Q: What is the target?

A: A bacterial protein containing a pyridoxamine 5'-phosphate oxidase N-terminal domain.

Q: Where does the binder, a 71-residue minibinder, sit on it?

Target: MNLELVKAFMKEVGWGFLATSDGKKVGVRPMGSCVWMDNEVWCATSEGTEKTVQLRKIPYAEFCFCDKEGKHIRISGHCTISTNNDDKLRLYEAVPILKNYIKDPTVPHYLVIRMKPDRIRLMAEAGKGYEDIDVPK

Starting binder: PFDHLNSEEKLEAQIELMQAYENAMIDGDEGAAEEADELMQQVMQDAKDAGDDEAHDILLLNYVVLMAFFS

Computed backbone of the complex, before any changes:
């Protein structure tokens, strides 16, 4: 398996789930702005949300993207929260849906979560188990 | 009350509501946020009631992305 299959599946499914933790509580929520950017997975978020608070305490998380047939991927890794306007503009241009509600991509409440993956797992078909996909270096 | 709008018009209405919701959330206006949220749900329901599954799927994706952005 290769990373291109992972990227294609993420695009096909359109949204996934992000799990975060602060060491006591776990949160999970859907994420619709996830794209592969360079060797990382990027998504948009607002300042002050549970996921931003938790990631600032424990900067490790996992995405899950699943389709209706049970095929899914799990991507885990180290996360940073970027306030960099270049990052924000890159994501804004890569994910057109953001333009529907973010008028100015330089507004301070718009943040980019950047995950550097350290493990990618694929269940290519329900009941077939997981296989590890090589993580880009 | 979006049953008189076609698919494209429903999407345009939703975009205006998404922007209103964002502004309300930034301003801390819980009442305005709740009103915009309720109207976005009505747009989705009207598409579903019209049997317009393609529009409903797009409207639902946009709604979930917005809610997740603020959650």
């Amino acid at each position: 398996m290769n990373l291109e299959l992972v990227k294609a599946f993420m695009k096909e499914v359109g949204w996934g789930f992000l799990a975060t933790s602060d060491g006591k509580k776990v949160g999970v929520r859907p994420m619709g702005s996830c794209v592969w950017m360079d060797n990382e997975v990027w998504c948009a978020t607002s300042e002050g949300t549970e996921k931003t608070v938790q990631l600032r305490k424990i900067p490790y998380a996992e995405f899950c993207f699943c389709d209706k047939e049970g095929k899914h991927i799990r991507i885990s890794g180290h996360c940073t929260i970027s306030t960099n306007n270049d990052d924000k503009l890159r994501l804004y241009e890569a994910v057109p849906i953001l333009k529907n509600y973010i008028k100015d991509p330089t507004v301070p409440h718009y943040l980019v979560i950047r995950m550097k993956p350290d493990r990618i797992r694929l269940m290519a078909e329900a009941g077939k188990g997981y296989e590890d996909i090589d993580v880009p270096k | 009350p979006f049953d008189h709008l076609n698919s494209e018009e429903k999407l345009e209405a939703q975009i205006e509501l998404m922007q209103a919701y964002e502004n309300a959330m930034i301003d801390g206006d819980e009442g305005a946020a709740e009103e915009a949220d309720e109207l976005m749900q009505q747009v989705m329901q009207d598409a579903k009631d019209a049997g317009d599954d393609e529009a409903h799927d797009i409207l639902l994706l946009n709604y979930v992305v917005l809610m997740a952005f603020f959650s």

A: Its first and third helices lie against a site that includes target W15, strand residues A44 to S46, K51, and the stretch from I97 to Y110. All structures and binding effects here are computed, not measured, and may be mistaken.

Q: Binder L61, in helix 3, rests on target W15. With L61Q, would the binder hold on more firmly?

A: No, about as firmly, by prediction. Glutamine only grazes W15 and I97, suggesting that leucine's packing adds little.

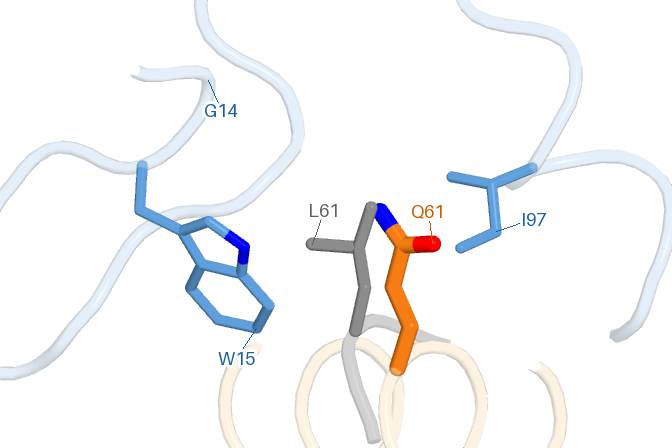
L61Q near target G14, W15 and I97, with the old side chain gray, the new one orange and target residues blue. Only one of the repeated predictions is pictured each time, with dashes for its possible hydrogen bonds; a bond that most other predictions lack is treated as absent in the text.

Q: Binder I26, in helix 1, lies against target H109. Which way does I26A shift affinity?

A: Neither way, in the model. Alanine hardly reaches H109, so this contact seems dispensable here.

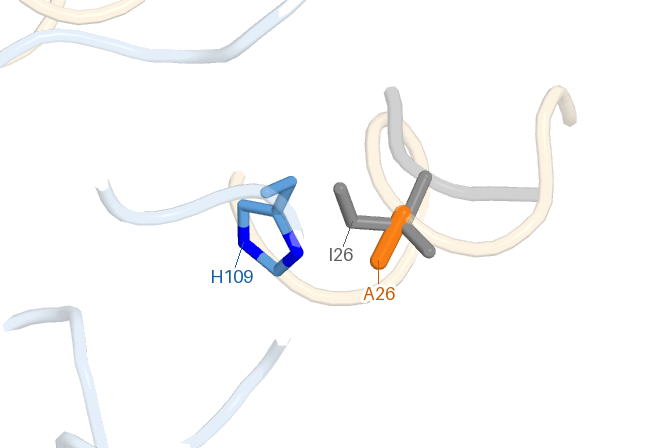
I26A beside target H109.

Q: Binder E22, in helix 1, touches target Y101 and hydrogen-bonds to H109. Does E22Q strengthen binding?

A: No, predicted binding stays about the same. Glutamine bonds to the Y101 backbone and touches I102, while binder V65 gains contact with W15. One polar attachment apparently substitutes for another.

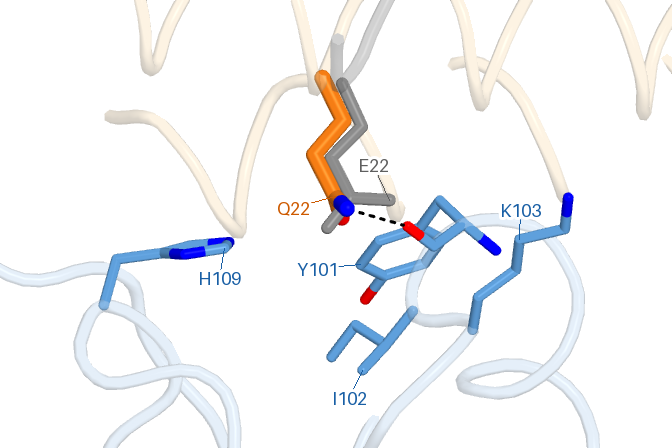
E22Q with target Y101, I102 and H109.

Q: Binder A55, in helix 3, has no lasting target contact, and L61 still meets W15. Would A55L/L61Q make the binder better?

A: Probably not; it looks unchanged. L55 stays clear of the target and Q61 rests on W15, so the interface is much as before.

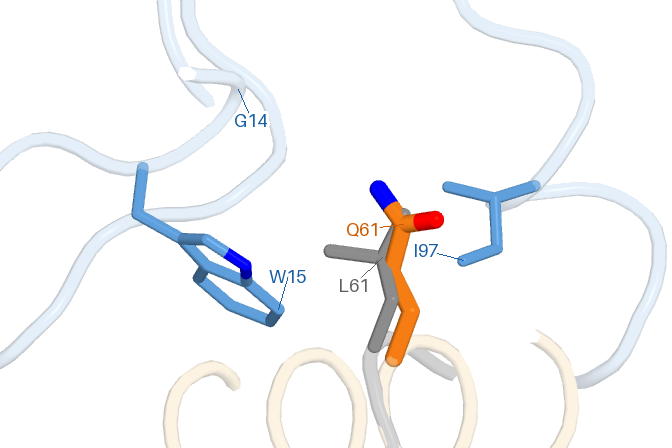
L61Q, from A55L/L61Q, near target G14, W15 and I97.

Q: In helix 3, binder N62 touches target I97. F69 nestles among target A44, T45, S46, Y101, I102, H109 and Y110, with a backbone hydrogen bond to S46. Would N62L/F69T give a firmer hold?

A: No, the predicted hold is far weaker, and the mutant has no reliable placement on the target. Threonine probably cannot fill the ring's pocket, but the change at 62 may share the blame.

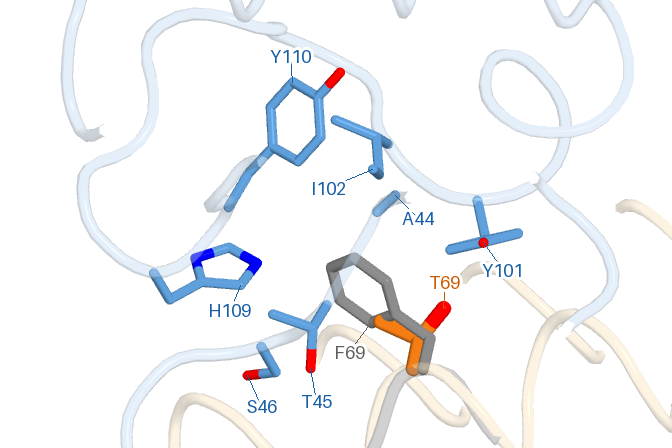
F69T, from N62L/F69T, overlaid on the earlier design's pose among target A44, S46, Y101 and Y110.

Q: Back at binder L61, against target W15, which way does L61A move affinity?

A: Neither way; it is likely unchanged. Alanine makes no consistent contact, again suggesting that the leucine contributes little.

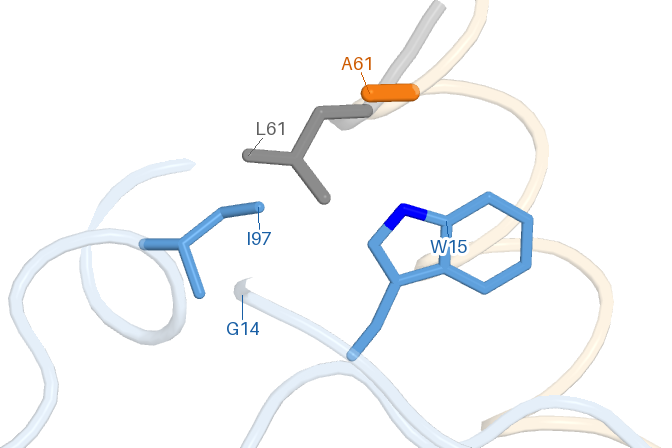
L61A near target G14, W15 and I97.

Q: Does L61M, putting a flexible side chain at that W15 contact, strengthen binding?

A: No, modelled binding is similar. Methionine just brushes W15 and I97, apparently finding no snug fit.

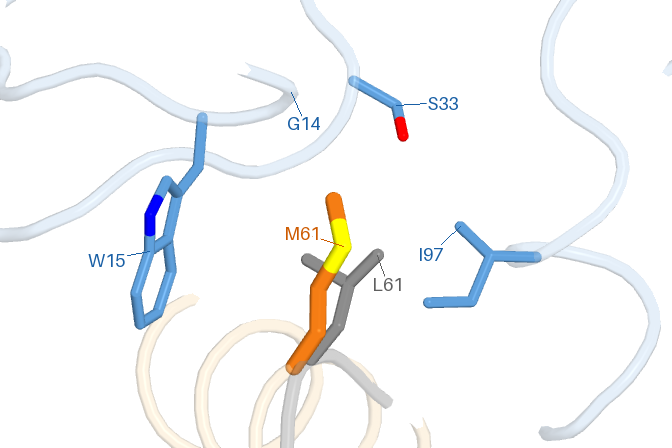
L61M with target W15, S33 and I97.

Q: Would E22Y, replacing the glutamate that meets target Y101 and H109, make the binder better?

A: Probably, yes, and this mutant becomes the working design. Tyrosine keeps a hydrogen bond to H109 and lies against Y101, I102 and H109, while binder S71 gains contact with target R29. The ring plausibly covers more surface than glutamate or glutamine while still offering a polar group.

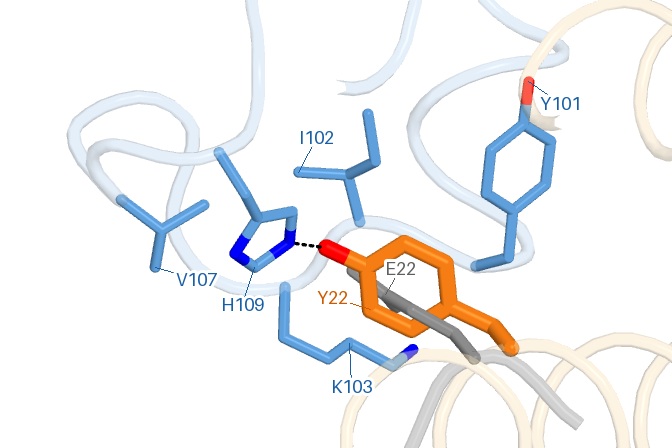
E22Y among target Y101, I102 and H109.

Q: Binder F69 occupies the pocket of target A44 to S46, Y101, I102 and Y110. Would F69Y hold more firmly?

A: No, less firmly, the prediction says. Tyrosine keeps those contacts and adds a backbone hydrogen bond to target K51, so contacts do not explain the loss. Burying its hydroxyl may be costly.

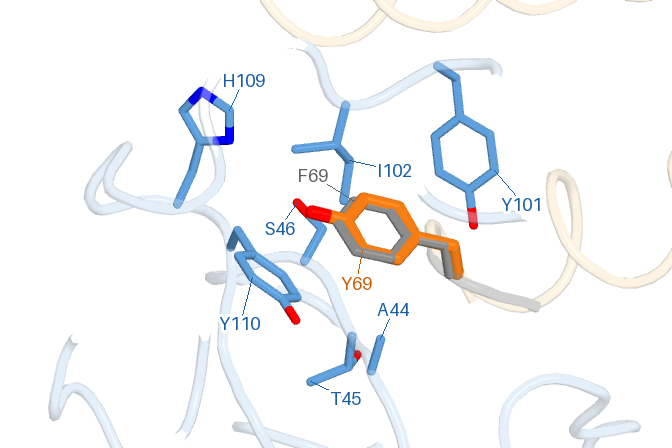
F69Y among target A44, S46, Y101, I102 and Y110.

Q: Binder A68, late in helix 3, hydrogen-bonds through its backbone to target K51. Which way does A68G shift affinity?

A: Sharply upward, by prediction, and the change joins E22Y in the working design. Glycine keeps that bond, and the F69 backbone also bonds to K51. Losing the methyl group may let the helix end settle more comfortably.

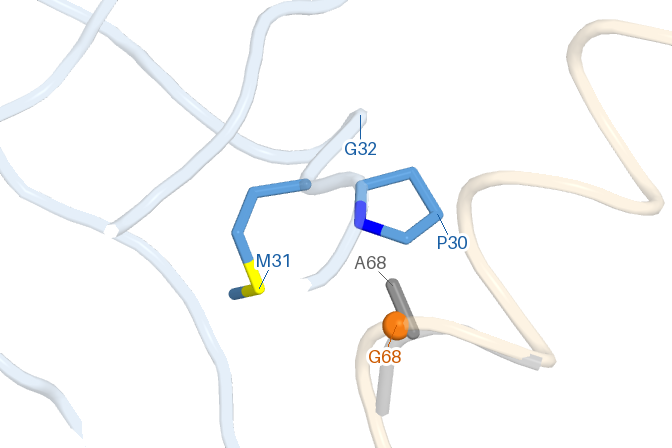
A68G near target P30, M31 and G32.

Q: Binder M18, in helix 1, lies against target N100 and Y101. Does M18F strengthen binding?

A: No, computed binding gets much weaker. Phenylalanine touches Y101 but loses N100, and binder V65 loses Y101. The rigid ring probably disturbs packing that methionine can bend to fit.

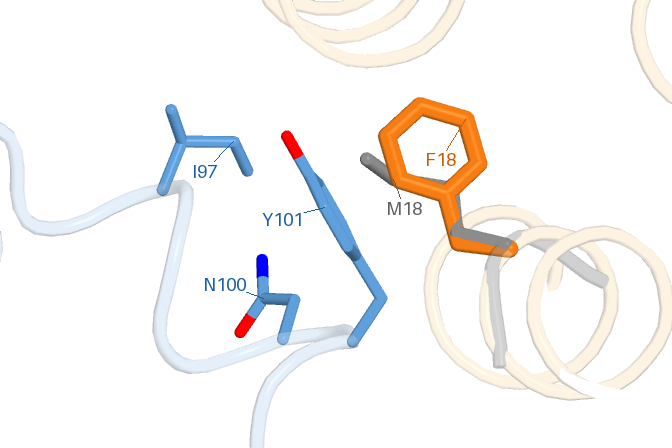
M18F beside target I97, N100 and Y101.

Q: Binder Q14, in helix 1, makes no regular target contact, and L61 now touches target I97. Would Q14L/L61Q make the binder better?

A: Probably, yes, and both changes enter the working design. L14 stays off the target. Q61 hydrogen-bonds to the backbones of target G14 and G32 and contacts G14, W15 and I97, while binder N62 gains a bond to N100. Those bonds could explain the gain, but L61Q alone looked neutral earlier, so Q14L or the intervening changes may matter.

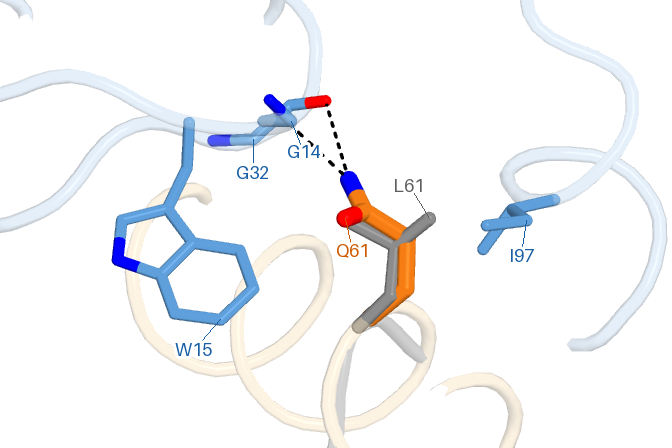
L61Q, from Q14L/L61Q, with target G14, W15, G32 and I97.

Q: Binder I15, in helix 1, leans on target N100. Would I15S give a firmer hold?

A: No, a looser one is expected. Serine scarcely touches N100, probably lacking the bulk to cover it well.

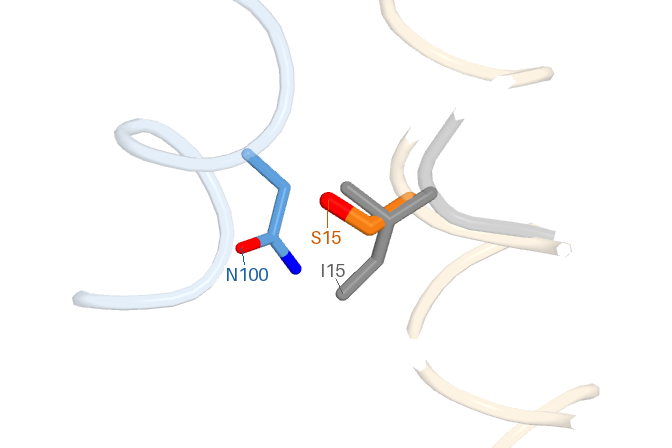
I15S beside target N100.

Q: Binder N62 touches target I97 and hydrogen-bonds to N100. Where does N62A take affinity?

A: Steeply downward, in the model. Alanine loses the bond and barely reaches I97, and binder V65 loses Y101. Asparagine may help seat this part of helix 3.

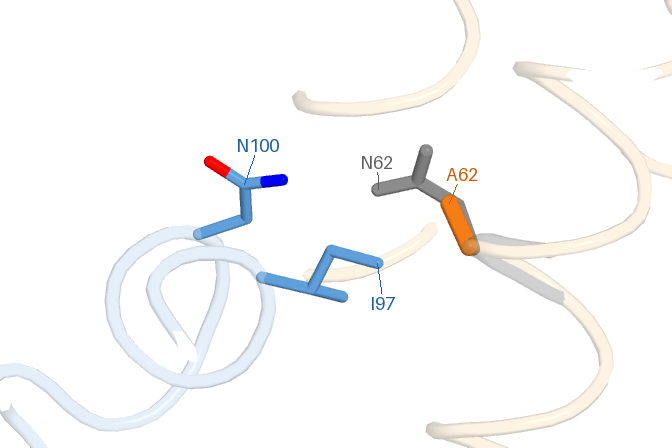
N62A with target I97 and N100.

Q: Returning to binder M18, against target N100 and Y101, does M18V strengthen binding?

A: No, predicted binding weakens. Valine retains only Y101, while binder Q61 loses packing against target G14 and V65 loses Y101. With both a shorter and a bulkier residue faring worse, methionine's reach and flexibility seem to matter.

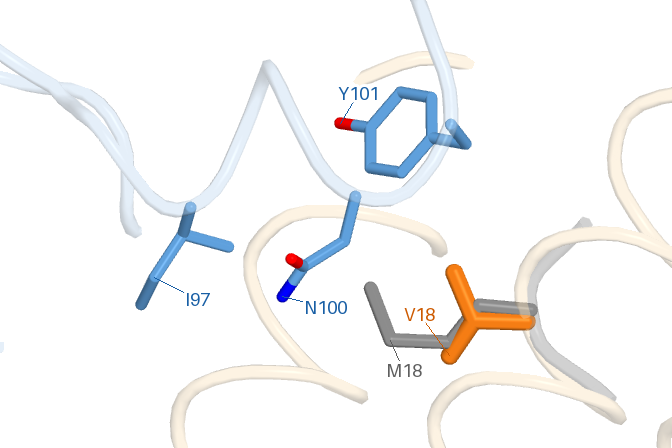
M18V beside target I97, N100 and Y101.

Q: Binder I15 and I26 rest on target N100 and H109, respectively. Would I15S/I26S make the binder better?

A: Probably not; it looks far worse. S15 touches N100 and bonds to its backbone, but binder Q19 loses its own bond there, and S26 only skims H109. The drop exceeds that of I15S alone, suggesting that serine at 26 adds a cost, although alanine was tolerated earlier.

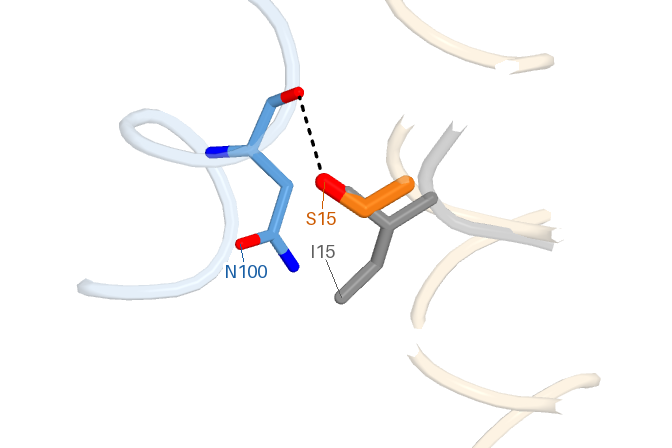
I15S, from I15S/I26S, beside target N100.

Q: Binder P1, at the chain's start, has no stable target contact. V65, in helix 3, fits against target G32, I97 and Y101. Would P1M/V65A hold more firmly?

A: No, less firmly, as modelled. M1 stays off the target. A65 keeps those neighbours and adds a backbone bond to Y101, but binder Q61 loses I97 and its bonds to G14 and G32. A smaller residue at 65 may shift the helix, though neither change is tested alone.

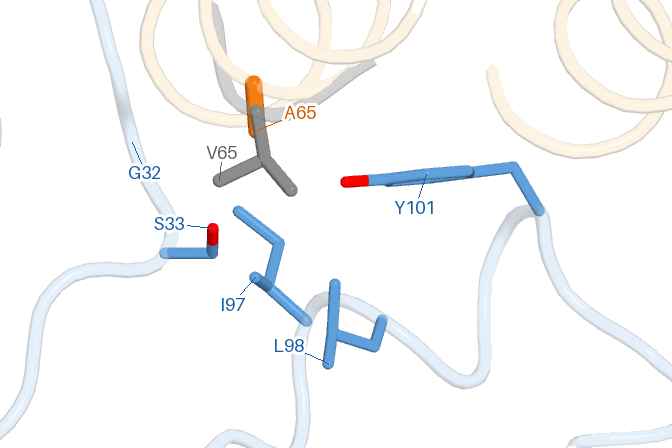
V65A, from P1M/V65A, among target G32, I97 and Y101.

Q: Which design comes out best overall?

A: The one carrying Q14L/E22Y/L61Q/A68G, predicted to bind far better than the start, with a confidently modelled interface.

Final binder: PFDHLNSEEKLEALIELMQAYYNAMIDGDEGAAEEADELMQQVMQDAKDAGDDEAHDILLQNYVVLMGFFS

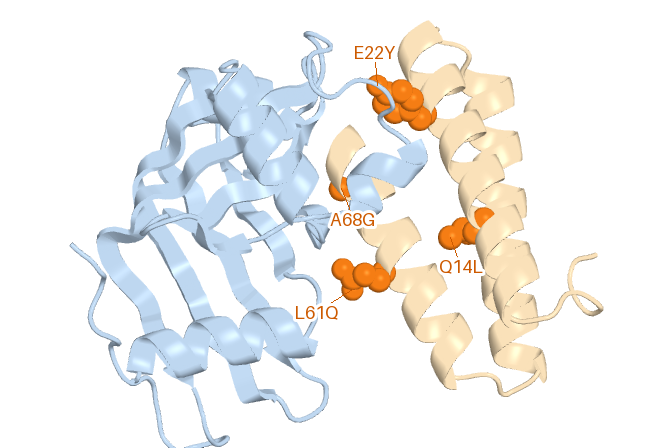
The final complex, with the target pale blue, the binder pale orange and side chains differing from the start as orange spheres.

Q: What does this target want from a binder?

A: In helix 3, the predictions favor phenylalanine at 69 in the pocket by target S46, and glycine at 68, with both backbones bonding to K51. They favor asparagine at 62 for I97 and N100 and, less certainly, valine at 65. Position 61 is tolerant at first; glutamine, together with L14, reaches the target backbone in the final design.

In helix 1, they favor tyrosine at 22 against target Y101, I102 and H109, flexible methionine at 18, and isoleucine's bulk at 15. They disfavor tyrosine at 69, alanine at 62, phenylalanine or valine at 18, serine at 15, especially with serine at 26, and the pairs N62L/F69T and P1M/V65A.